Mutations in a minibinder against RidA

The target was the enamine deaminase RidA from unclassified Candidatus Rokubacteria. The site lay across its loops, chiefly a proline-rich stretch near the N-terminus and a segment rich in basic residues.

Target sequence: MTIKAHQDLPPPSAPYAQVVRAGNLVFVSGAVGRDRKGHIVKNDIQAQFRQAIENTRIALEAVGAKPEHVVRVTLYLLDMRQKSALDKLRDDFFGPDWPAAVAIGVTALASPDYLVEMDAIAVIG

Starting design, a helical minibinder of 63 residues: STQYEEDLEMYKKEHSDPETDLEYLIQALKKAKNPKTEEERAFKQALAEVLRKRGVDTEAILQ

The predicted pose of the binder on its target:
Amino acid sequence: MTIKAHQDLPPPSAPYAQVVRAGNLVFVSGAVGRDRKGHIVKNDIQAQFRQAIENTRIALEAVGAKPEHVVRVTLYLLDMRQKSALDKLRDDFFGPDWPAAVAIGVTALASPDYLVEMDAIAVIG
Amino acid sequence: STQYEEDLEMYKKEHSDPETDLEYLIQALKKAKNPKTEEERAFKQALAEVLRKRGVDTEAILQ
């Protein structure tokens, strides 16, 4: 099951899937802080991460998954000094059963406006 | 219709909301300049058509 354009996600910025479900495995493409109309709050990593989390939830639900099915998360940050600002938002979304996770500092994301990006892998059942 | 025409109409529909952030769409078209597949060509054409309807000079973007 492949979702290329979900009505509650940003319209696709390229012709690739927003989420793929292959049997019980779910792969969510990197989510950034753009809403369904493509709007982003610049220079506010918490606002961007809040939206990236919502986009991740929408993608999971579109293929019958839930946040509790997420087993792996990667966070991509331009500035690792800002990682701790995301901890409560991450804990509130994923807790109490934490996925395997990593946070990685990168020199650039696909737009200079993006301060954070998150991808996720889920397993259903 | 062909798969190209189906992809074209799908991408036009997905980007047609007039409230969609214009700069977001412009950046997507810039990244789509050099399509390598029929789907990528359909995506590029869809964005160019949507942006033209919103008054954007897509030729300037694509040069």

Every structure and binding effect described here was computed, not measured. Each mutant was made from, and compared with, the best design so far, called the incumbent.

E19M, in the binder loop between helices 1 and 2, was predicted to bind far worse. The glutamate had formed a salt bridge with target K37 and, through its backbone, a hydrogen bond to target H39. The mutant could not be placed reliably, probably because methionine offered the lysine no opposing charge.

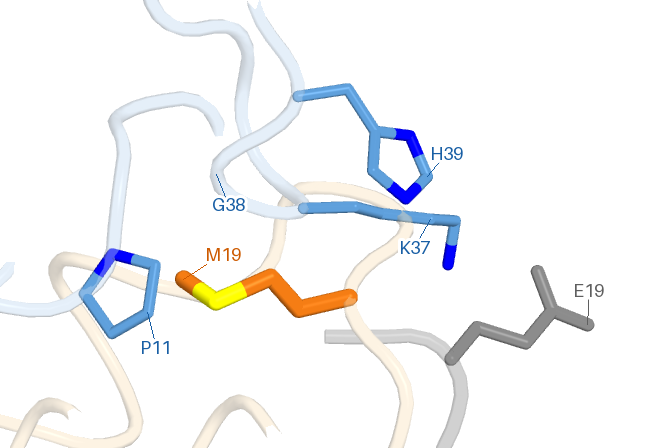
E19M laid onto the incumbent's pose near target K37 and H39, with the old side chain gray, the new one orange and target residues blue. Throughout, dashed lines are the polar contacts of just the one model drawn; the text counts only contacts that most of the models share.

Y24M, in helix 2, was expected to reduce affinity sharply. The tyrosine had spanned both main target segments, touching P10, P11, S13, R34 and G38 and hydrogen bonding to the P11 backbone. Methionine has neither the ring nor the hydroxyl, which may be why no dependable complex emerged.

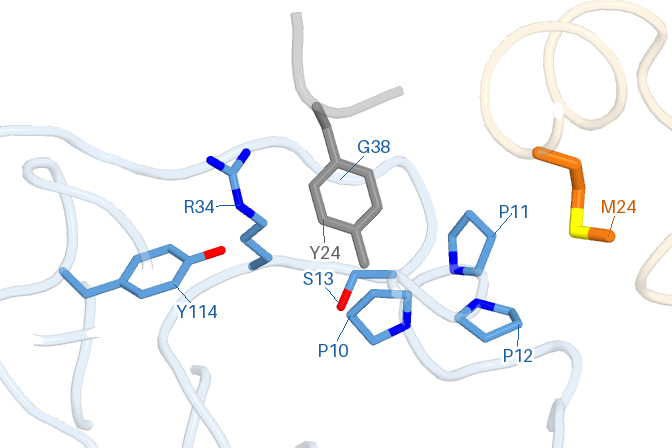
Y24M overlaid on the incumbent's pose among target P11, S13, R34 and G38.

T20I+Q27E was predicted to bind better and became the incumbent. In the binder loop, isoleucine rested against target P11 and K37, which threonine had only grazed, and binder D17 also came against K37. In helix 2, where glutamine had lacked a steady partner, glutamate formed a salt bridge with target R34 and a hydrogen bond to target S111. The added nonpolar surface, the charge pairing or both could have been responsible.

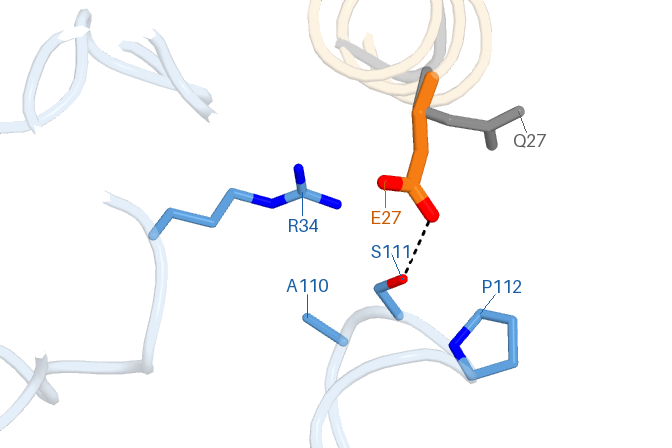
Q27E with target R34, A110, S111 and P112.

D17N+Y24F was a far poorer predicted binder. Asparagine removed the loop charge that had paired with target K37, while phenylalanine kept the ring but dropped the hydroxyl, the likely donor to the target's P11 backbone. The binding mode became uncertain, and the two losses could not be weighed separately.

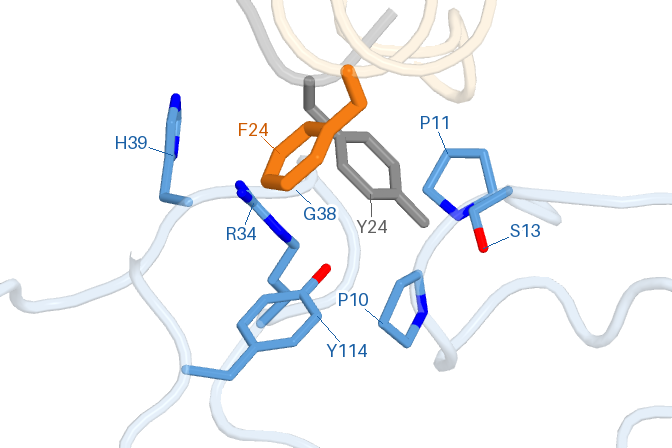
Y24F superimposed on the incumbent's pose beside target P11, S13, R34 and G38.

I20Y+F43D was predicted to destabilize the complex severely. Binder F43, in helix 3, had covered target P12 through P15, a largely nonpolar patch ill suited to aspartate. Tyrosine may also have been too bulky for the isoleucine's place against target P11 and K37. No trustworthy structure was obtained to distinguish these explanations.

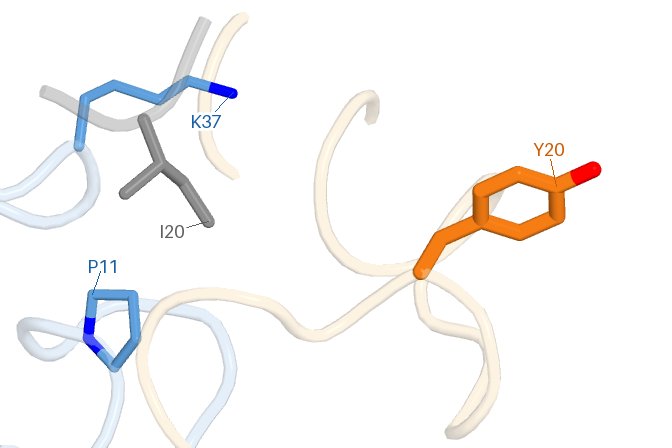
I20Y laid onto the incumbent's pose next to target P11 and K37.

K31Y+E39L left predicted binding about the same and was not kept. In helix 2, tyrosine hydrogen bonded to the backbone of target A110, as lysine had. In helix 3, leucine stayed against target P15 but gave up the salt bridge to target K4. New packing, of binder Y24 against target P10 and binder E27 against target S111, may have offset that loss.

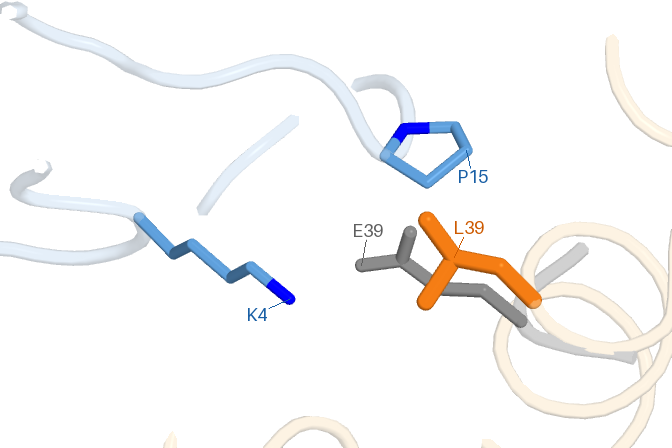
E39L with target K4 and P15.

A28V, in helix 2, was predicted to bind much worse. Valine touched target S13 just as alanine had, but the binder shifted, losing the packing of its D17 on target K37 and its Y24 on S13. In this design, the branched side chain seemed to fit only by displacing its neighbours.

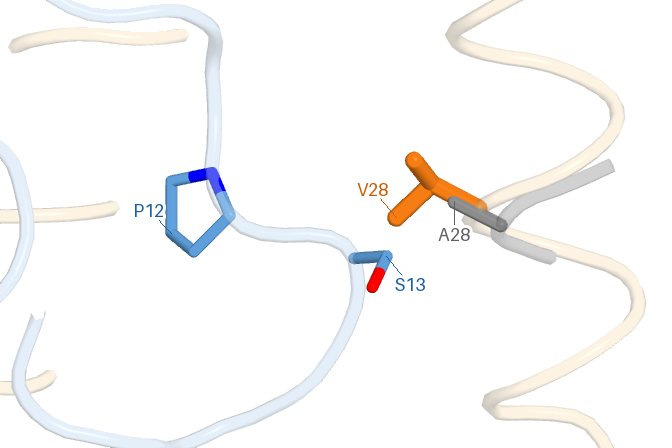
A28V beside target P12 and S13.

D17L, in the loop, was expected to reduce affinity greatly. Aspartate had lain against target K37 and formed a salt bridge with it, whereas the leucine mutant found no convincing position. This single mutation suggested that a nonpolar side chain could not stand in for the charge.

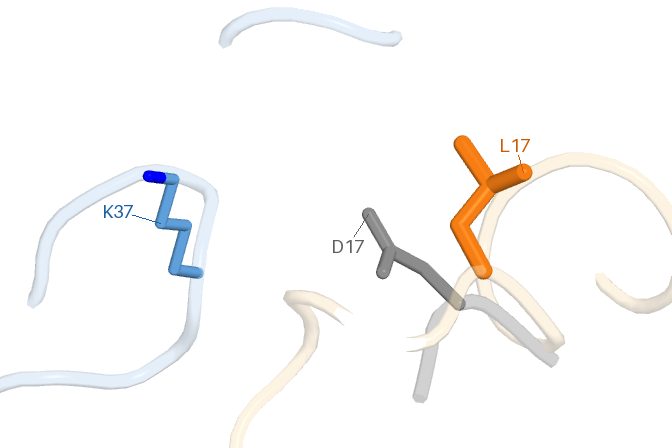
D17L overlaid on the incumbent's pose by target K37.

D17Y+E40I was a much poorer predicted binder. Tyrosine abandoned target K37 and merely brushed target R36, while isoleucine in helix 3 maintained the glutamate's contact with target P15. Binder K31 also lost its hydrogen bond to target A110. The missing salt bridge was a plausible cause, given D17L, though E40I may have contributed.

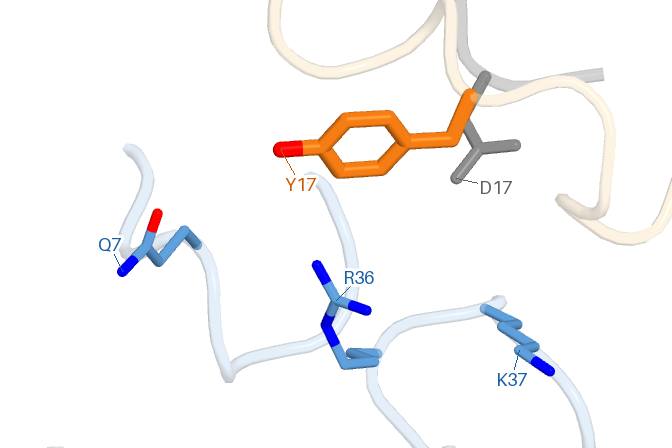
D17Y with target Q7, R36 and K37.

Y11D+E39Q was predicted to destabilize the complex strongly. Binder Y11, in helix 1, had rested on target P12 and P15, and proline rings pair well with aromatic faces but poorly with aspartate. Glutamine meanwhile removed the charge facing target K4. The mutant had no reliable placement. Since that salt bridge had been dispensable in K31Y+E39L, Y11D seemed the likelier cause, although it was never tested alone.

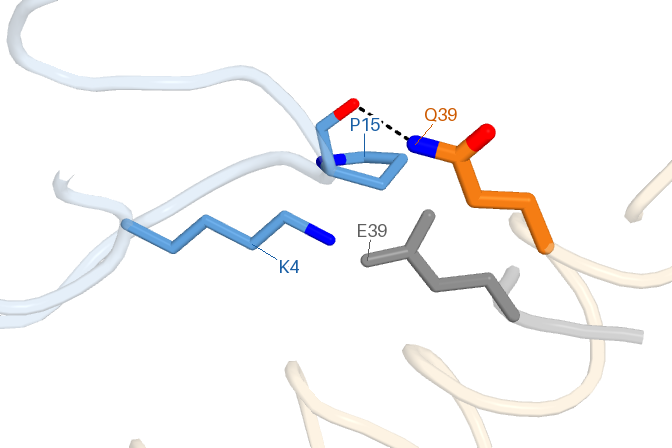
E39Q superimposed on the incumbent's pose near target K4 and P15.

E14A, in helix 1, was expected to enhance affinity, and it joined T20I+Q27E in the incumbent. Glutamate had leaned on target A5, while alanine only skimmed target A5, P11 and P12, so the contacts did not explain the gain. Alanine may have steadied the helix or spared the cost of holding a charge beside nonpolar residues.

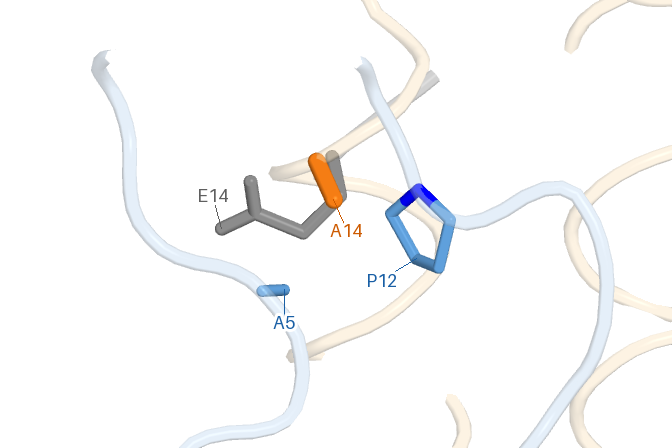
E14A with target A5 and P12.

E23D, in helix 2, made no appreciable difference to predicted affinity and was set aside. Neither acid engaged the target steadily, which probably explained the tolerance. The backbone hydrogen bond from binder E19 to target H39 disappeared at no evident cost.

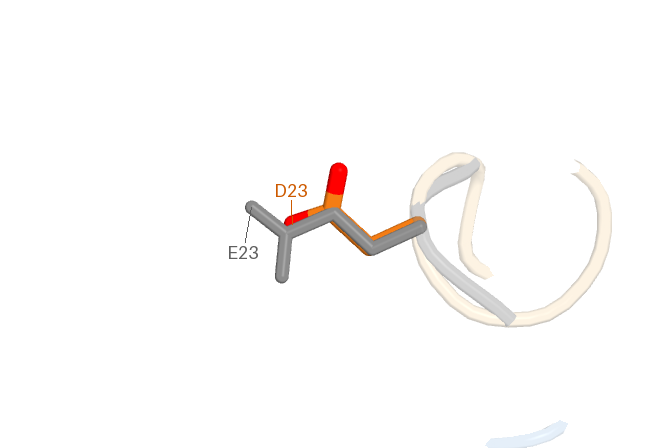
E23D, with no target residue near enough to be drawn.

M10F, in helix 1, was predicted to bind about as well as the incumbent, which stayed. The ring kept methionine's contact with target K4 and reached target A5 too, while the bond between binder E19 and target H39 was lost. The extra surface apparently brought no net benefit.

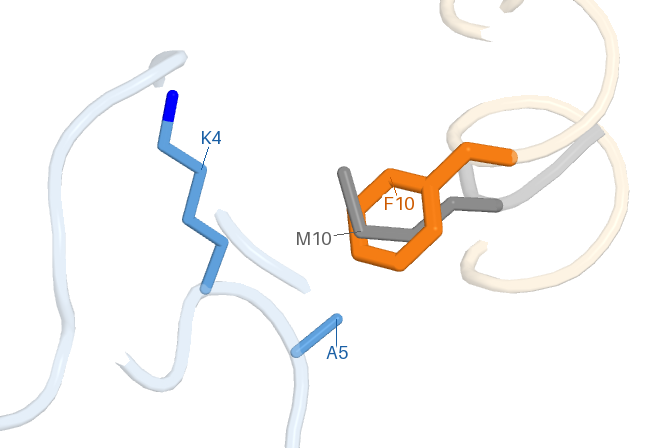
M10F beside target K4 and A5.

E19L+A28Q was predicted to bind worse. Leucine still lay against target K37, but without the salt bridge or the backbone bond to target H39. Glutamine stayed on target S13, which binder Y24 no longer touched, and binder A14 settled against target P12. The lost charge offered an explanation consistent with E19M, but the share due to A28Q was unknown.

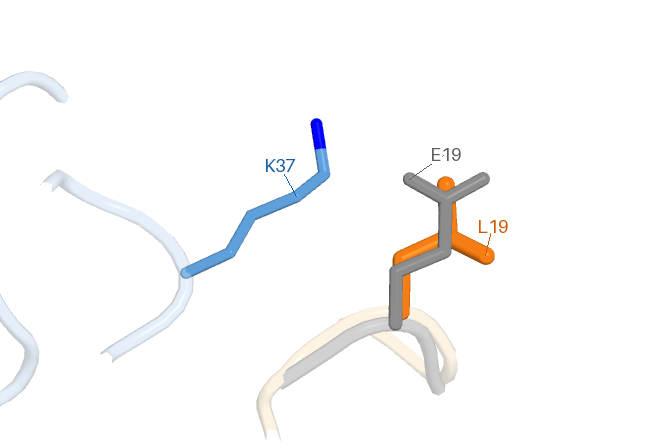
E19L next to target K37.

L22Q+A28V had little effect on predicted binding and was not carried forward. Binder position 22, in helix 2, had no lasting target contact before or after, and valine remained on target S13. Binder A14 gained contact with target P12, and binder E27 regained its salt bridge to target R34. Against this, the binder lost the links from its E19, D21 and Y24 to target H39, G38 and S13, respectively. Valine's earlier penalty thus seemed to depend on context, with E14A or L22Q possibly easing it.

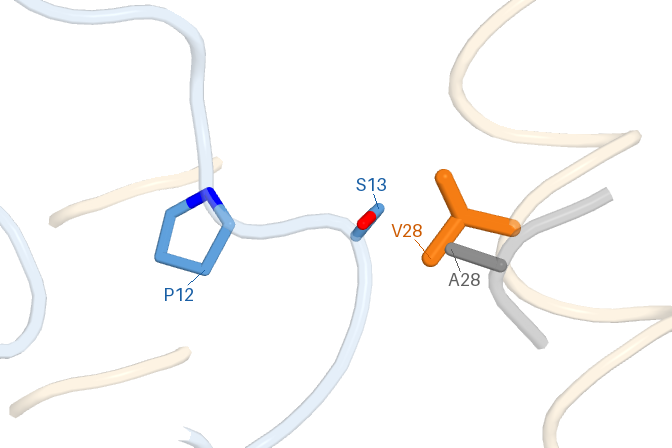
A28V, as part of L22Q+A28V, with target P12 and S13.

A28L was expected to leave affinity roughly unchanged, so the incumbent stood. Leucine took over alanine's contact with target S13, while binder Y24 lost its own and binder E19 lost its bond to target H39. In apparent compensation, binder A14 met target P12 and binder E27 engaged target R34 and S111. Size alone therefore did not rule out a residue here.

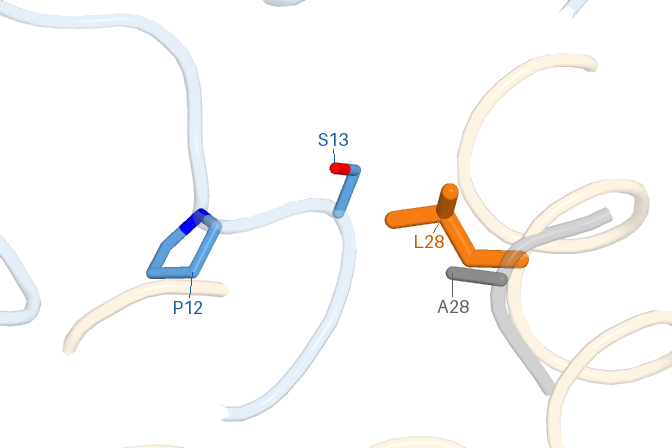
A28L near target P12 and S13.

The best design overall was T20I+Q27E+E14A, which was predicted to bind far better than the start.

Final sequence: STQYEEDLEMYKKAHSDPEIDLEYLIEALKKAKNPKTEEERAFKQALAEVLRKRGVDTEAILQ

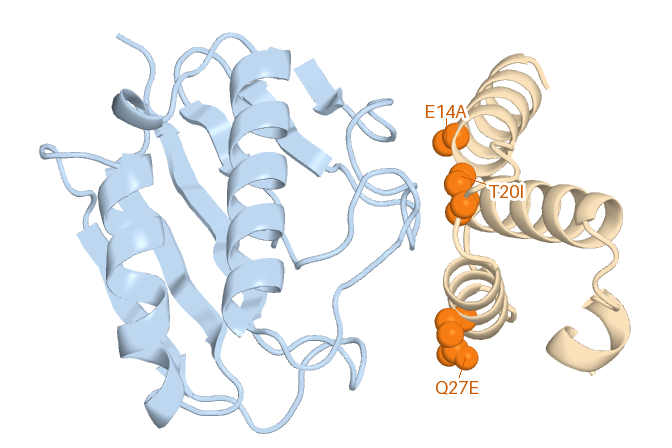
The whole final complex, with the target pale blue, the binder pale orange and the side chains changed by E14A, T20I and Q27E as orange spheres.

The predictions favored a binder that covered the target's proline-rich stretch with rings. Binder Y11 and F43 lay over target P12 and P15, binder H15 hydrogen bonded to the target's P12 backbone, and binder Y24 bonded to its P11 backbone while reaching the basic segment. Around target K37 they favored an acidic binder loop, with salt bridges from D17 and E19, a backbone hydrogen bond from D21 and nonpolar packing from I20. That isoleucine was tested only together with E27, whose contact with target R34 came and went and was not steady in the final complex. Alanine was preferred to glutamate at binder position 14.

The mutations tried at binder positions 10, 22, 23 and 31, along with leucine at 39, appeared in mutants with no predicted gain or loss. Alanine was the safest choice at binder position 28, since every larger residue came with Y24 leaving target S13 and none gave an improved mutant. Above all, the predictions argued against removing the charge from binder D17 or E19 or replacing Y24 and, on the evidence of paired mutations, against putting aspartate in place of Y11 or F43.